Engineer: The target is TPR repeat-containing protein 03 from Orientia tsutsugamushi: MKNMCKKLAIILSLILLNTPAIVAEQSIQQNPIQDRAILAKEYFNIGSSFLRLKKYHEAIENFDIAIKYDPSYASAYNSKGIALADLGKSLEAVENYDLAIKYNPSYAGAYINKAVSYRKLRKTEEAII

The starting binder is a nanobody: QVQLVESGGGVVQPGRSLRLSCAASGFTIRFSAMGWYRQAPGKQRELVAYILILGSTTRYADSVKGRFTISRDNSKNTMYLQMNSLKPEDTAVYYCARQDPLTERYDYWGQGTQVTVSS

Predicted structure:
């Protein structure tokens, strides 16, 4: 009985999500794939401008929006990593360089940036010891 | 606080033109994807046109393509909808809206302006 009630609640929620009115409203509000790619590039360009101005928090915000629209955007991950490294967040920078490499394994700049941030992490561990 | 205020609606004869304005405050319109929606009585709200950030890309519903033009003036923080060759089926309340990039939904709406196309 309890499992049947949970299944019925899930099925009812799925039915409500798929009603013509709800489906129509959601598809009206979603951007087509072509426009998502355009938005990703535009937010990346804004983030890159902030990065050049050394406005690292504003850069990261815009790179995150670019990644929201394109989760495989290797350049946005790499540039976010640069901003994080310049804020002294070397571990988070490495995580982003790894994502840049995941989505573009030939991204020479991301490998170099990762190595720099790793050296900083190693120096921090040596100073503690 | 984000506010959107539509204006420029009215009653016009078929074949005439109207220009709608959407005055924005609380954000810069240049960095926001914006759209025009309309709702006829008893019908669902529908997309009319939208413009992406930085102002270069516009999209239109098939029913208005070639007749309507979306634009914005960043210096006035205002979006426009130029409506030419108006038809009775264009009769609706017209809303401007701003997309929230984090949710990808149009979460900020104006109050609407009535457009009535009749003889």
């Amino acid at each position: 009985m309890k499992n049947m009630c949970k299944k019925l609640a899930i099925i009812l929620s799925l039915i409500l999500l798929n009603t013509p009115a709800i489906v129509a409203e959601q598809s009206i509000q979603q951007n087509p794939i072509q426009d998502r790619a355009i938005l990703a590039k535009e937010y990346f360009n804004i983030g890159s401008s902030f990065l050049r101005l050394k406005k690292y928090h504003e850069a990261i915000e815009n790179f995150d929006i670019a990644i929201k629209y394109d989760p495989s955007y290797a350049s946005a991950y790499n540039s976010k990593g640069i901003a994080l490294a310049d804020l002294g967040k070397s571990l988070e920078a490495v995580e982003n360089y790894d994502l840049a490499i995941k989505y573009n394994p030939s991204y020479a700049g991301a490998y170099i940036n990762k190595a720099v941030s790793y050296r900083k992490l190693r120096k921090t561990e040596e100073a503690i010891i | 606080q984000v506010q959107l205020v539509e204006s420029g609606g009215g009653v016009v004869q078929p074949g005439r033109s109207l220009r709608l304005s959407c005055a924005a405050s609380g954000f810069t319109i240049r960095f926001s994807a914006m759209g025009w929606y309309r709702q006829a009585p008893g019908k669902q709200r529908e997309l009319v046109a939208y413009i992406l950030i930085l102002g270069s890309t516009t999209r239109y519903a098939d029913s208005v393509k070639g007749r309507f033009t979306i634009s914005r003036d960043n210096s006035k923080n205002t979006m426009y909808l130029q409506m030419n060759s108006l038809k009775p089926e264009d009769t609706a309340v017209y809303y401007c809206a701003r997309q929230d990039p984090l949710t990808e939904r149009y979460d900020y709406w104006g109050q609407g302006t009535q457009v009535t196309v009749s003889s």

How does it sit on the target?

Analyst: Every structure and outcome here is computed, with nothing measured. Numbering is sequential along each chain, without an antibody scheme.

In the binder's CDR2, Tyr50 and Arg59 engage target Asp35, while Leu52, Ile53 and Leu54 lie along the target helix bearing Ile38, Leu39, Glu42, Tyr43 and Ile46. CDR1's Phe31 also touches target Ile46. In CDR3, Pro101 rests on target Tyr43 and Ile65, and Glu104 forms a salt bridge with target Arg36.

Engineer: What happens on changing the binder's glutamate 104 to aspartate?

Analyst: The variant ranks worse than the start. Glutamate reaches target Arg36 and lies against Lys68 and Tyr69. Aspartate keeps the charge but gives no reliable pose, so reach may matter in this setting.

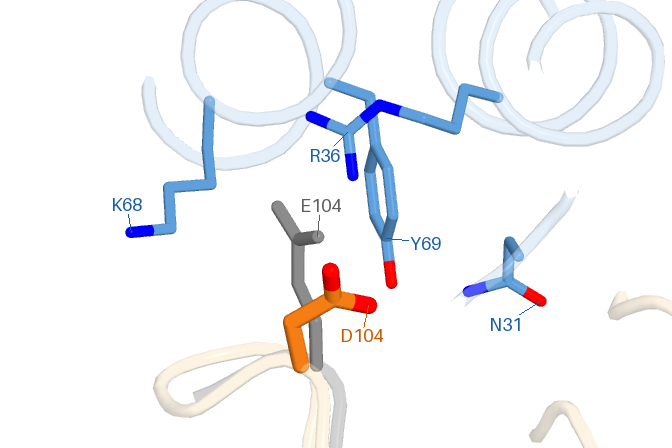
Glutamate 104 to aspartate, with the old side chain gray, the new one orange, and target Asn31, Arg36, Lys68 and Tyr69 blue. In every panel, a dashed line is a polar contact in that particular model; the discussion ignores those that don't recur across predictions.

Engineer: And isoleucine 53 to arginine?

Analyst: Predicted affinity decreases. Isoleucine sits against target Glu42, Tyr43 and Ile46, whereas arginine leaves the binder's placement uncertain. A long, charged side chain may suit this partly nonpolar patch poorly.

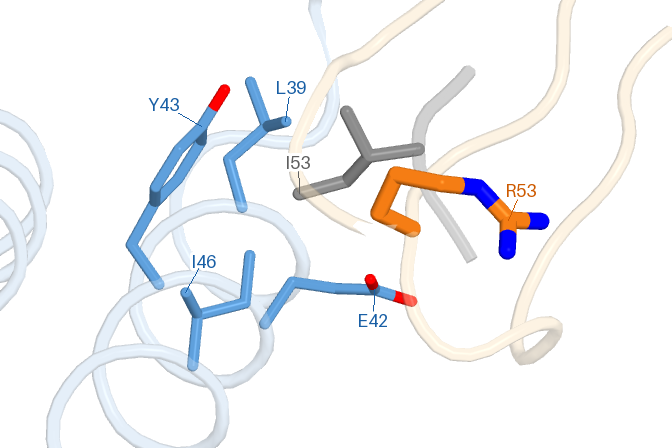
Isoleucine 53 to arginine, beside target Glu42, Tyr43 and Ile46.

Engineer: What about tyrosine 50 to histidine?

Analyst: It underperforms in silico, so the start remains the incumbent. Tyrosine hydrogen-bonds to target Asp35. The shorter histidine may not span that gap, though there is no dependable pose to check.

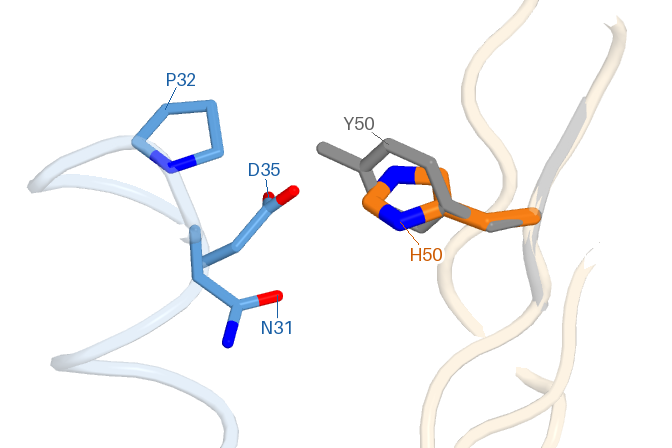
Tyrosine 50 to histidine, near target Asn31, Pro32 and Asp35.

Engineer: Take arginine 30 to serine, isoleucine 53 to leucine and leucine 54 to serine.

Analyst: This ranks far better, and all three edits carry forward. Ser54 replaces a greasy contact with a hydrogen bond to target Glu42, and positions 53 and 54 both gain backbone hydrogen bonds to that residue. Leu53 still touches target Tyr43, while position 30 has no stable contact either way. The binder shifts, losing Gln99's bond to target Asn31. Polar partners for Glu42 plausibly help, but no edit is isolated.

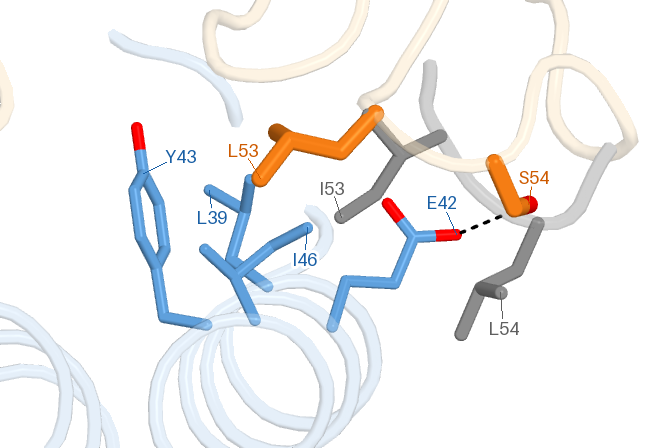
Isoleucine 53 to leucine and leucine 54 to serine, beside target Glu42, Tyr43 and Ile46.

Engineer: How about tyrosine 50 to arginine, leucine 52 to proline and proline 101 to valine?

Analyst: The predicted effect is strongly negative, and no credible pose emerges. In the incumbent, Tyr50 bonds to target Asp35, Leu52 covers target Ile33, Ile38 and Leu39, and Pro101 meets target Tyr43 and Ile65. Adding and removing prolines could also reshape both loops.

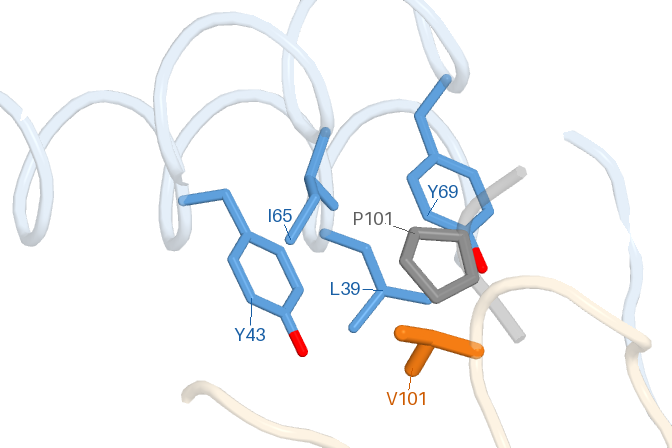
Proline 101 to valine, near target Tyr43, Ile65 and Tyr69.

Engineer: And leucine 53 to lysine, serine 54 to phenylalanine and glutamate 104 to threonine?

Analyst: That ranks far worse, with its placement unresolved. It removes the hydroxyl that bonds to target Glu42 and the charge that now pairs with target Arg36 and Lys68. Either loss, or the lysine, could contribute.

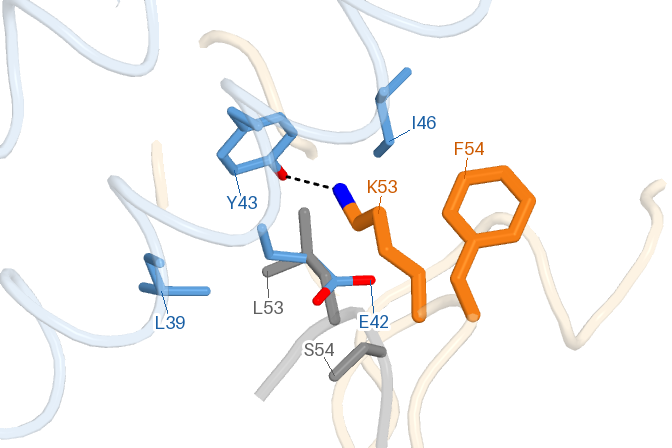
Leucine 53 to lysine and serine 54 to phenylalanine, beside target Glu42 and Tyr43.

Engineer: What does isoleucine 29 to phenylalanine do?

Analyst: Predicted affinity increases, and Phe29 joins the incumbent. Neither side chain holds a lasting target contact, but binder Phe31 gains a backbone hydrogen bond to target Tyr43. The effect may be indirect, through the shape of CDR1.

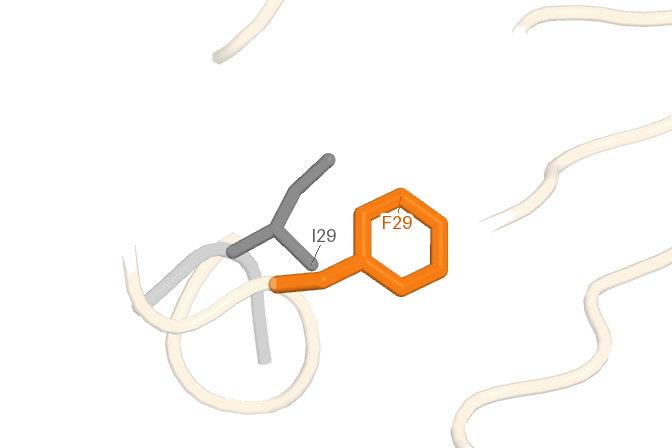
Isoleucine 29 to phenylalanine, with no target residue near enough to draw.

Engineer: Consider phenylalanine 31 to tyrosine, leucine 52 to tryptophan and leucine 53 to lysine.

Analyst: The variant underperforms badly in silico and lacks a trustworthy pose. The incumbent's Phe31 lies on target Ile46 and Phe50, and its Leu52 among aliphatic side chains. Added polarity or bulk may disturb these fits, though the lysine could suffice.

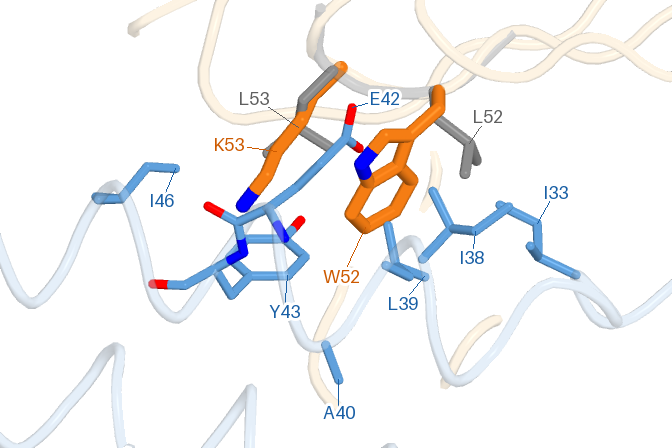
Leucine 52 to tryptophan and leucine 53 to lysine, near target Ile33, Ile38, Leu39 and Glu42.

Engineer: And leucine 53 to lysine alone?

Analyst: It ranks far worse. Leucine nestles against target Glu42 and Tyr43, while lysine yields no convincing arrangement. Despite the nearby acid, this position appears to prefer nonpolar packing to a positive charge.

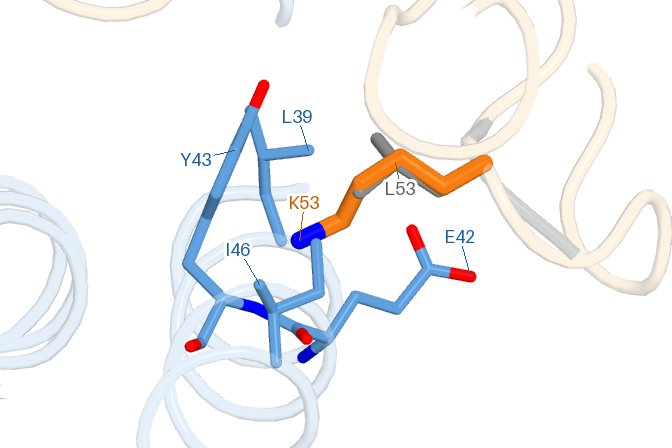
Leucine 53 to lysine, beside target Leu39, Glu42 and Tyr43.

Engineer: What about leucine 53 to valine with threonine 57 to isoleucine?

Analyst: Predicted affinity decreases sharply. Both positions keep their target partners, Glu42 and Tyr43 for 53 and Ile38 for 57, so local contacts don't explain it. The binder does move, taking Tyr50 and Leu52 off target Ile33 and Leu47 off target Asn31.

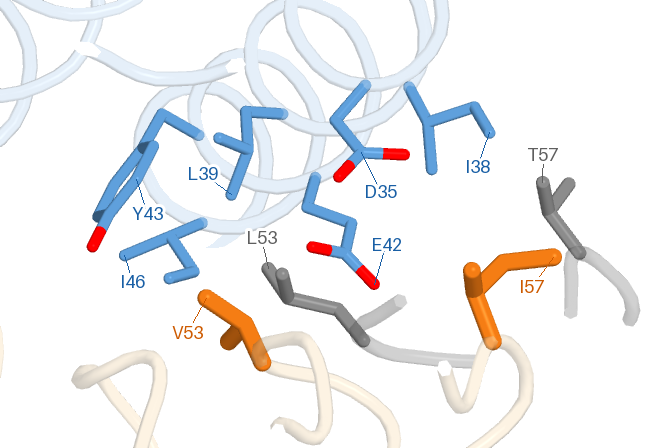
Leucine 53 to valine and threonine 57 to isoleucine, near target Ile38, Glu42 and Tyr43.

Engineer: Take leucine 53 to isoleucine, glycine 55 to leucine and glutamate 104 to leucine.

Analyst: The predicted effect is large and negative. Ile53 preserves leucine's contacts and position 55 still makes no consistent ones. Leu104 touches target Lys68 and Tyr69 but cannot form the salt bridges. That loss may matter, as may a shift that takes Tyr50 and Leu52 off target Ile33.

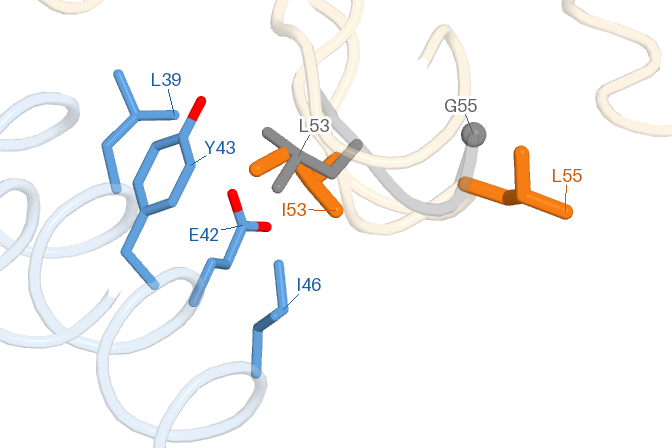
Leucine 53 to isoleucine and glycine 55 to leucine, with target Glu42 and Tyr43.

Engineer: How about serine 32 to phenylalanine with glutamate 104 to aspartate?

Analyst: It outperforms the incumbent in silico, and both edits are kept. Asp104 retains the salt bridges to target Arg36 and Lys68 and adds a hydrogen bond to Tyr69. Binder Pro101 gains contact with Tyr69 and a backbone bond to Lys68, which binder Leu102 loses. Position 32 only grazes target Tyr43 either way. Aspartate alone ranks worse in the starting design, so either its effect depends on context or Phe32 supplies the gain.

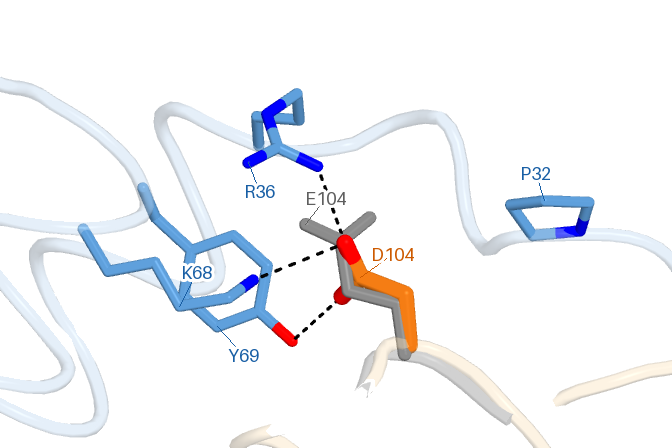
Glutamate 104 to aspartate, beside target Arg36, Lys68 and Tyr69.

Engineer: And leucine 53 to valine with tyrosine 106 to phenylalanine?

Analyst: This ranks worse. Val53 keeps the same partners, while position 106 trades a backbone hydrogen bond to target Gln30 for contact with Pro32 and Ile33. As the binder moves, Arg105 leaves target Gln30 and Trp109 leaves target Ile28, losses that may outweigh the new packing.

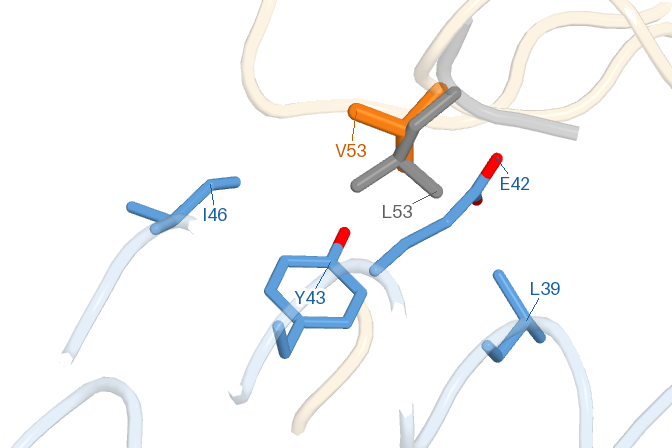
Leucine 53 to valine, near target Leu39, Glu42 and Tyr43.

Engineer: Consider tyrosine 50 to threonine, leucine 52 to isoleucine and glutamine 99 to leucine.

Analyst: Predicted affinity decreases. Thr50 still touches target Ile33 but lacks the bond to Asp35. Ile52 gives up target Ile33 and Ile38 while gaining Glu42, and position 99 moves from target Ile33 to Asn31. Binder Leu53 also loses its backbone bond to Glu42, so poorer hydrogen bonding is a possible cause.

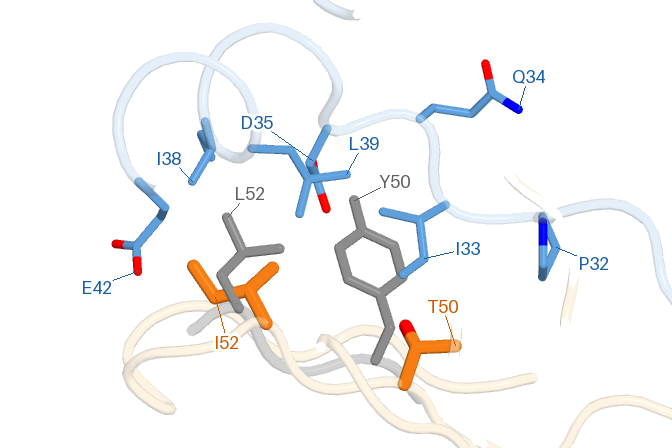
Leucine 52 to isoleucine and tyrosine 50 to threonine, with target Ile33, Asp35 and Leu39.

Engineer: What does leucine 53 to tyrosine do?

Analyst: It ranks far worse. Leucine's fit against target Glu42 and Tyr43 gives way to an uncertain pose, suggesting too little room for an aromatic ring.

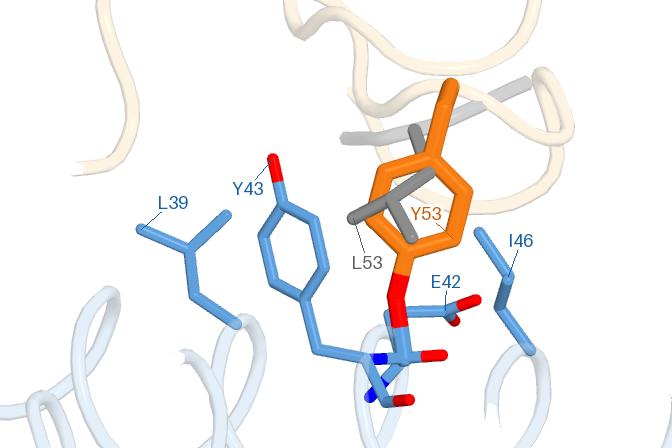
Leucine 53 to tyrosine, beside target Glu42, Tyr43 and Ile46.

Engineer: And alanine 33 to proline with aspartate 104 to asparagine?

Analyst: The predicted effect is negative. Asn104 hydrogen-bonds to target Lys68 and Tyr69 but, being neutral, forfeits the salt bridges. Binder position 33 only brushes the target before and after, though the pose changes. Lost charge is a reasonable explanation, without excluding the proline.

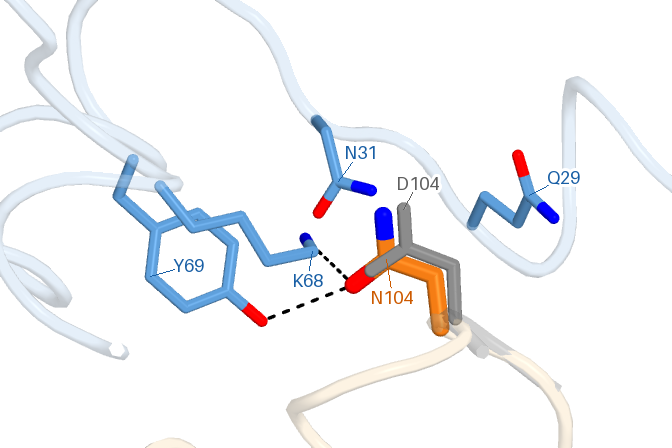
Aspartate 104 to asparagine, near target Asn31, Lys68 and Tyr69.

Engineer: What about phenylalanine 31 to leucine, tyrosine 106 to lysine and aspartate 107 to serine?

Analyst: It underperforms by a wide margin in silico. Leu31 keeps target Ile46 but no longer reaches Phe50, and Lys106 lacks the backbone bond to target Gln30. Position 107 has no regular partner in either form. The binder repositions, perhaps because both edges of the interface lose support.

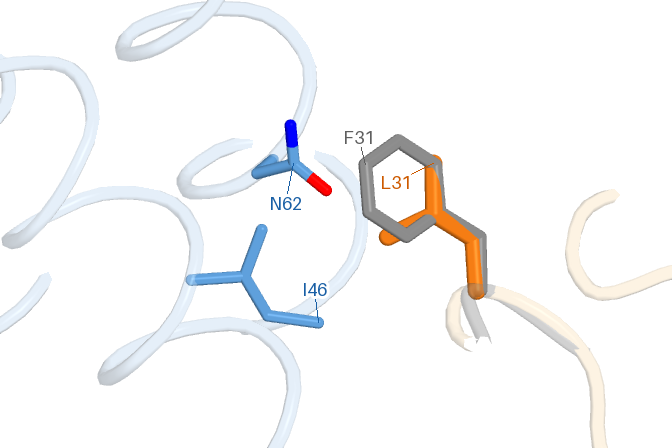
Phenylalanine 31 to leucine, with target Ile46 and Asn62.

Engineer: And aspartate 104 to leucine, arginine 105 to serine and aspartate 107 to alanine?

Analyst: Predicted affinity decreases steeply. Leu104 merely leans on target Tyr69, without the hydrogen bond or salt bridges, and Ser105 loses arginine's contact with target Gln30. Position 107 stays unengaged and the binder shifts. This fits a preference for an acid at 104, although that edit isn't isolated.

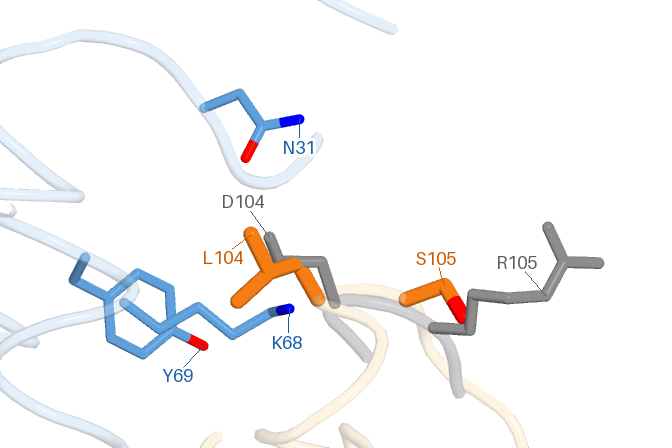
Aspartate 104 to leucine and arginine 105 to serine, near target Asn31, Lys68 and Tyr69.

Engineer: Which design ranks best overall?

Analyst: The incumbent, which ranks far better than the start and has a confidently predicted interface: QVQLVESGGGVVQPGRSLRLSCAASGFTFSFFAMGWYRQAPGKQRELVAYILLSGSTTRYADSVKGRFTISRDNSKNTMYLQMNSLKPEDTAVYYCARQDPLTDRYDYWGQGTQVTVSS

It carries isoleucine 29 to phenylalanine, arginine 30 to serine, serine 32 to phenylalanine, isoleucine 53 to leucine, leucine 54 to serine and glutamate 104 to aspartate.

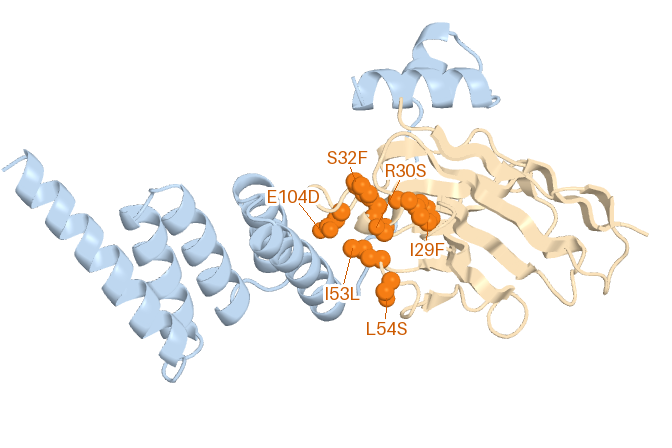
The final complex, with the target pale blue, the binder pale orange and side chains that differ from the start as orange spheres.

Engineer: What does this target want from a binder?

Analyst: The predictions favor fitted nonpolar side chains on its helices, with polar partners for the charges around them. That means Leu53 against target Glu42 and Tyr43, a small hydrogen-bonding Ser54 beside it, Leu52 on target Ile33, Ile38 and Leu39, and Tyr50 and Arg59 at target Asp35. An aromatic Phe31 spans target Ile46 and Phe50, with Phe29 apparently helping indirectly.

In CDR3, they favor Pro101 against target Tyr43, Ile65 and Tyr69, and an acid at 104 for target Arg36 and Lys68. Arg105, Tyr106 and the framework hold the target loop from Ile28 to Asn31.

The clearest things to avoid are a positive charge or a bulky ring at binder position 53. Combined edits also argue, less directly, against valine there, a neutral residue at 104, and changes that pull Tyr50 and Leu52 away from target Ile33.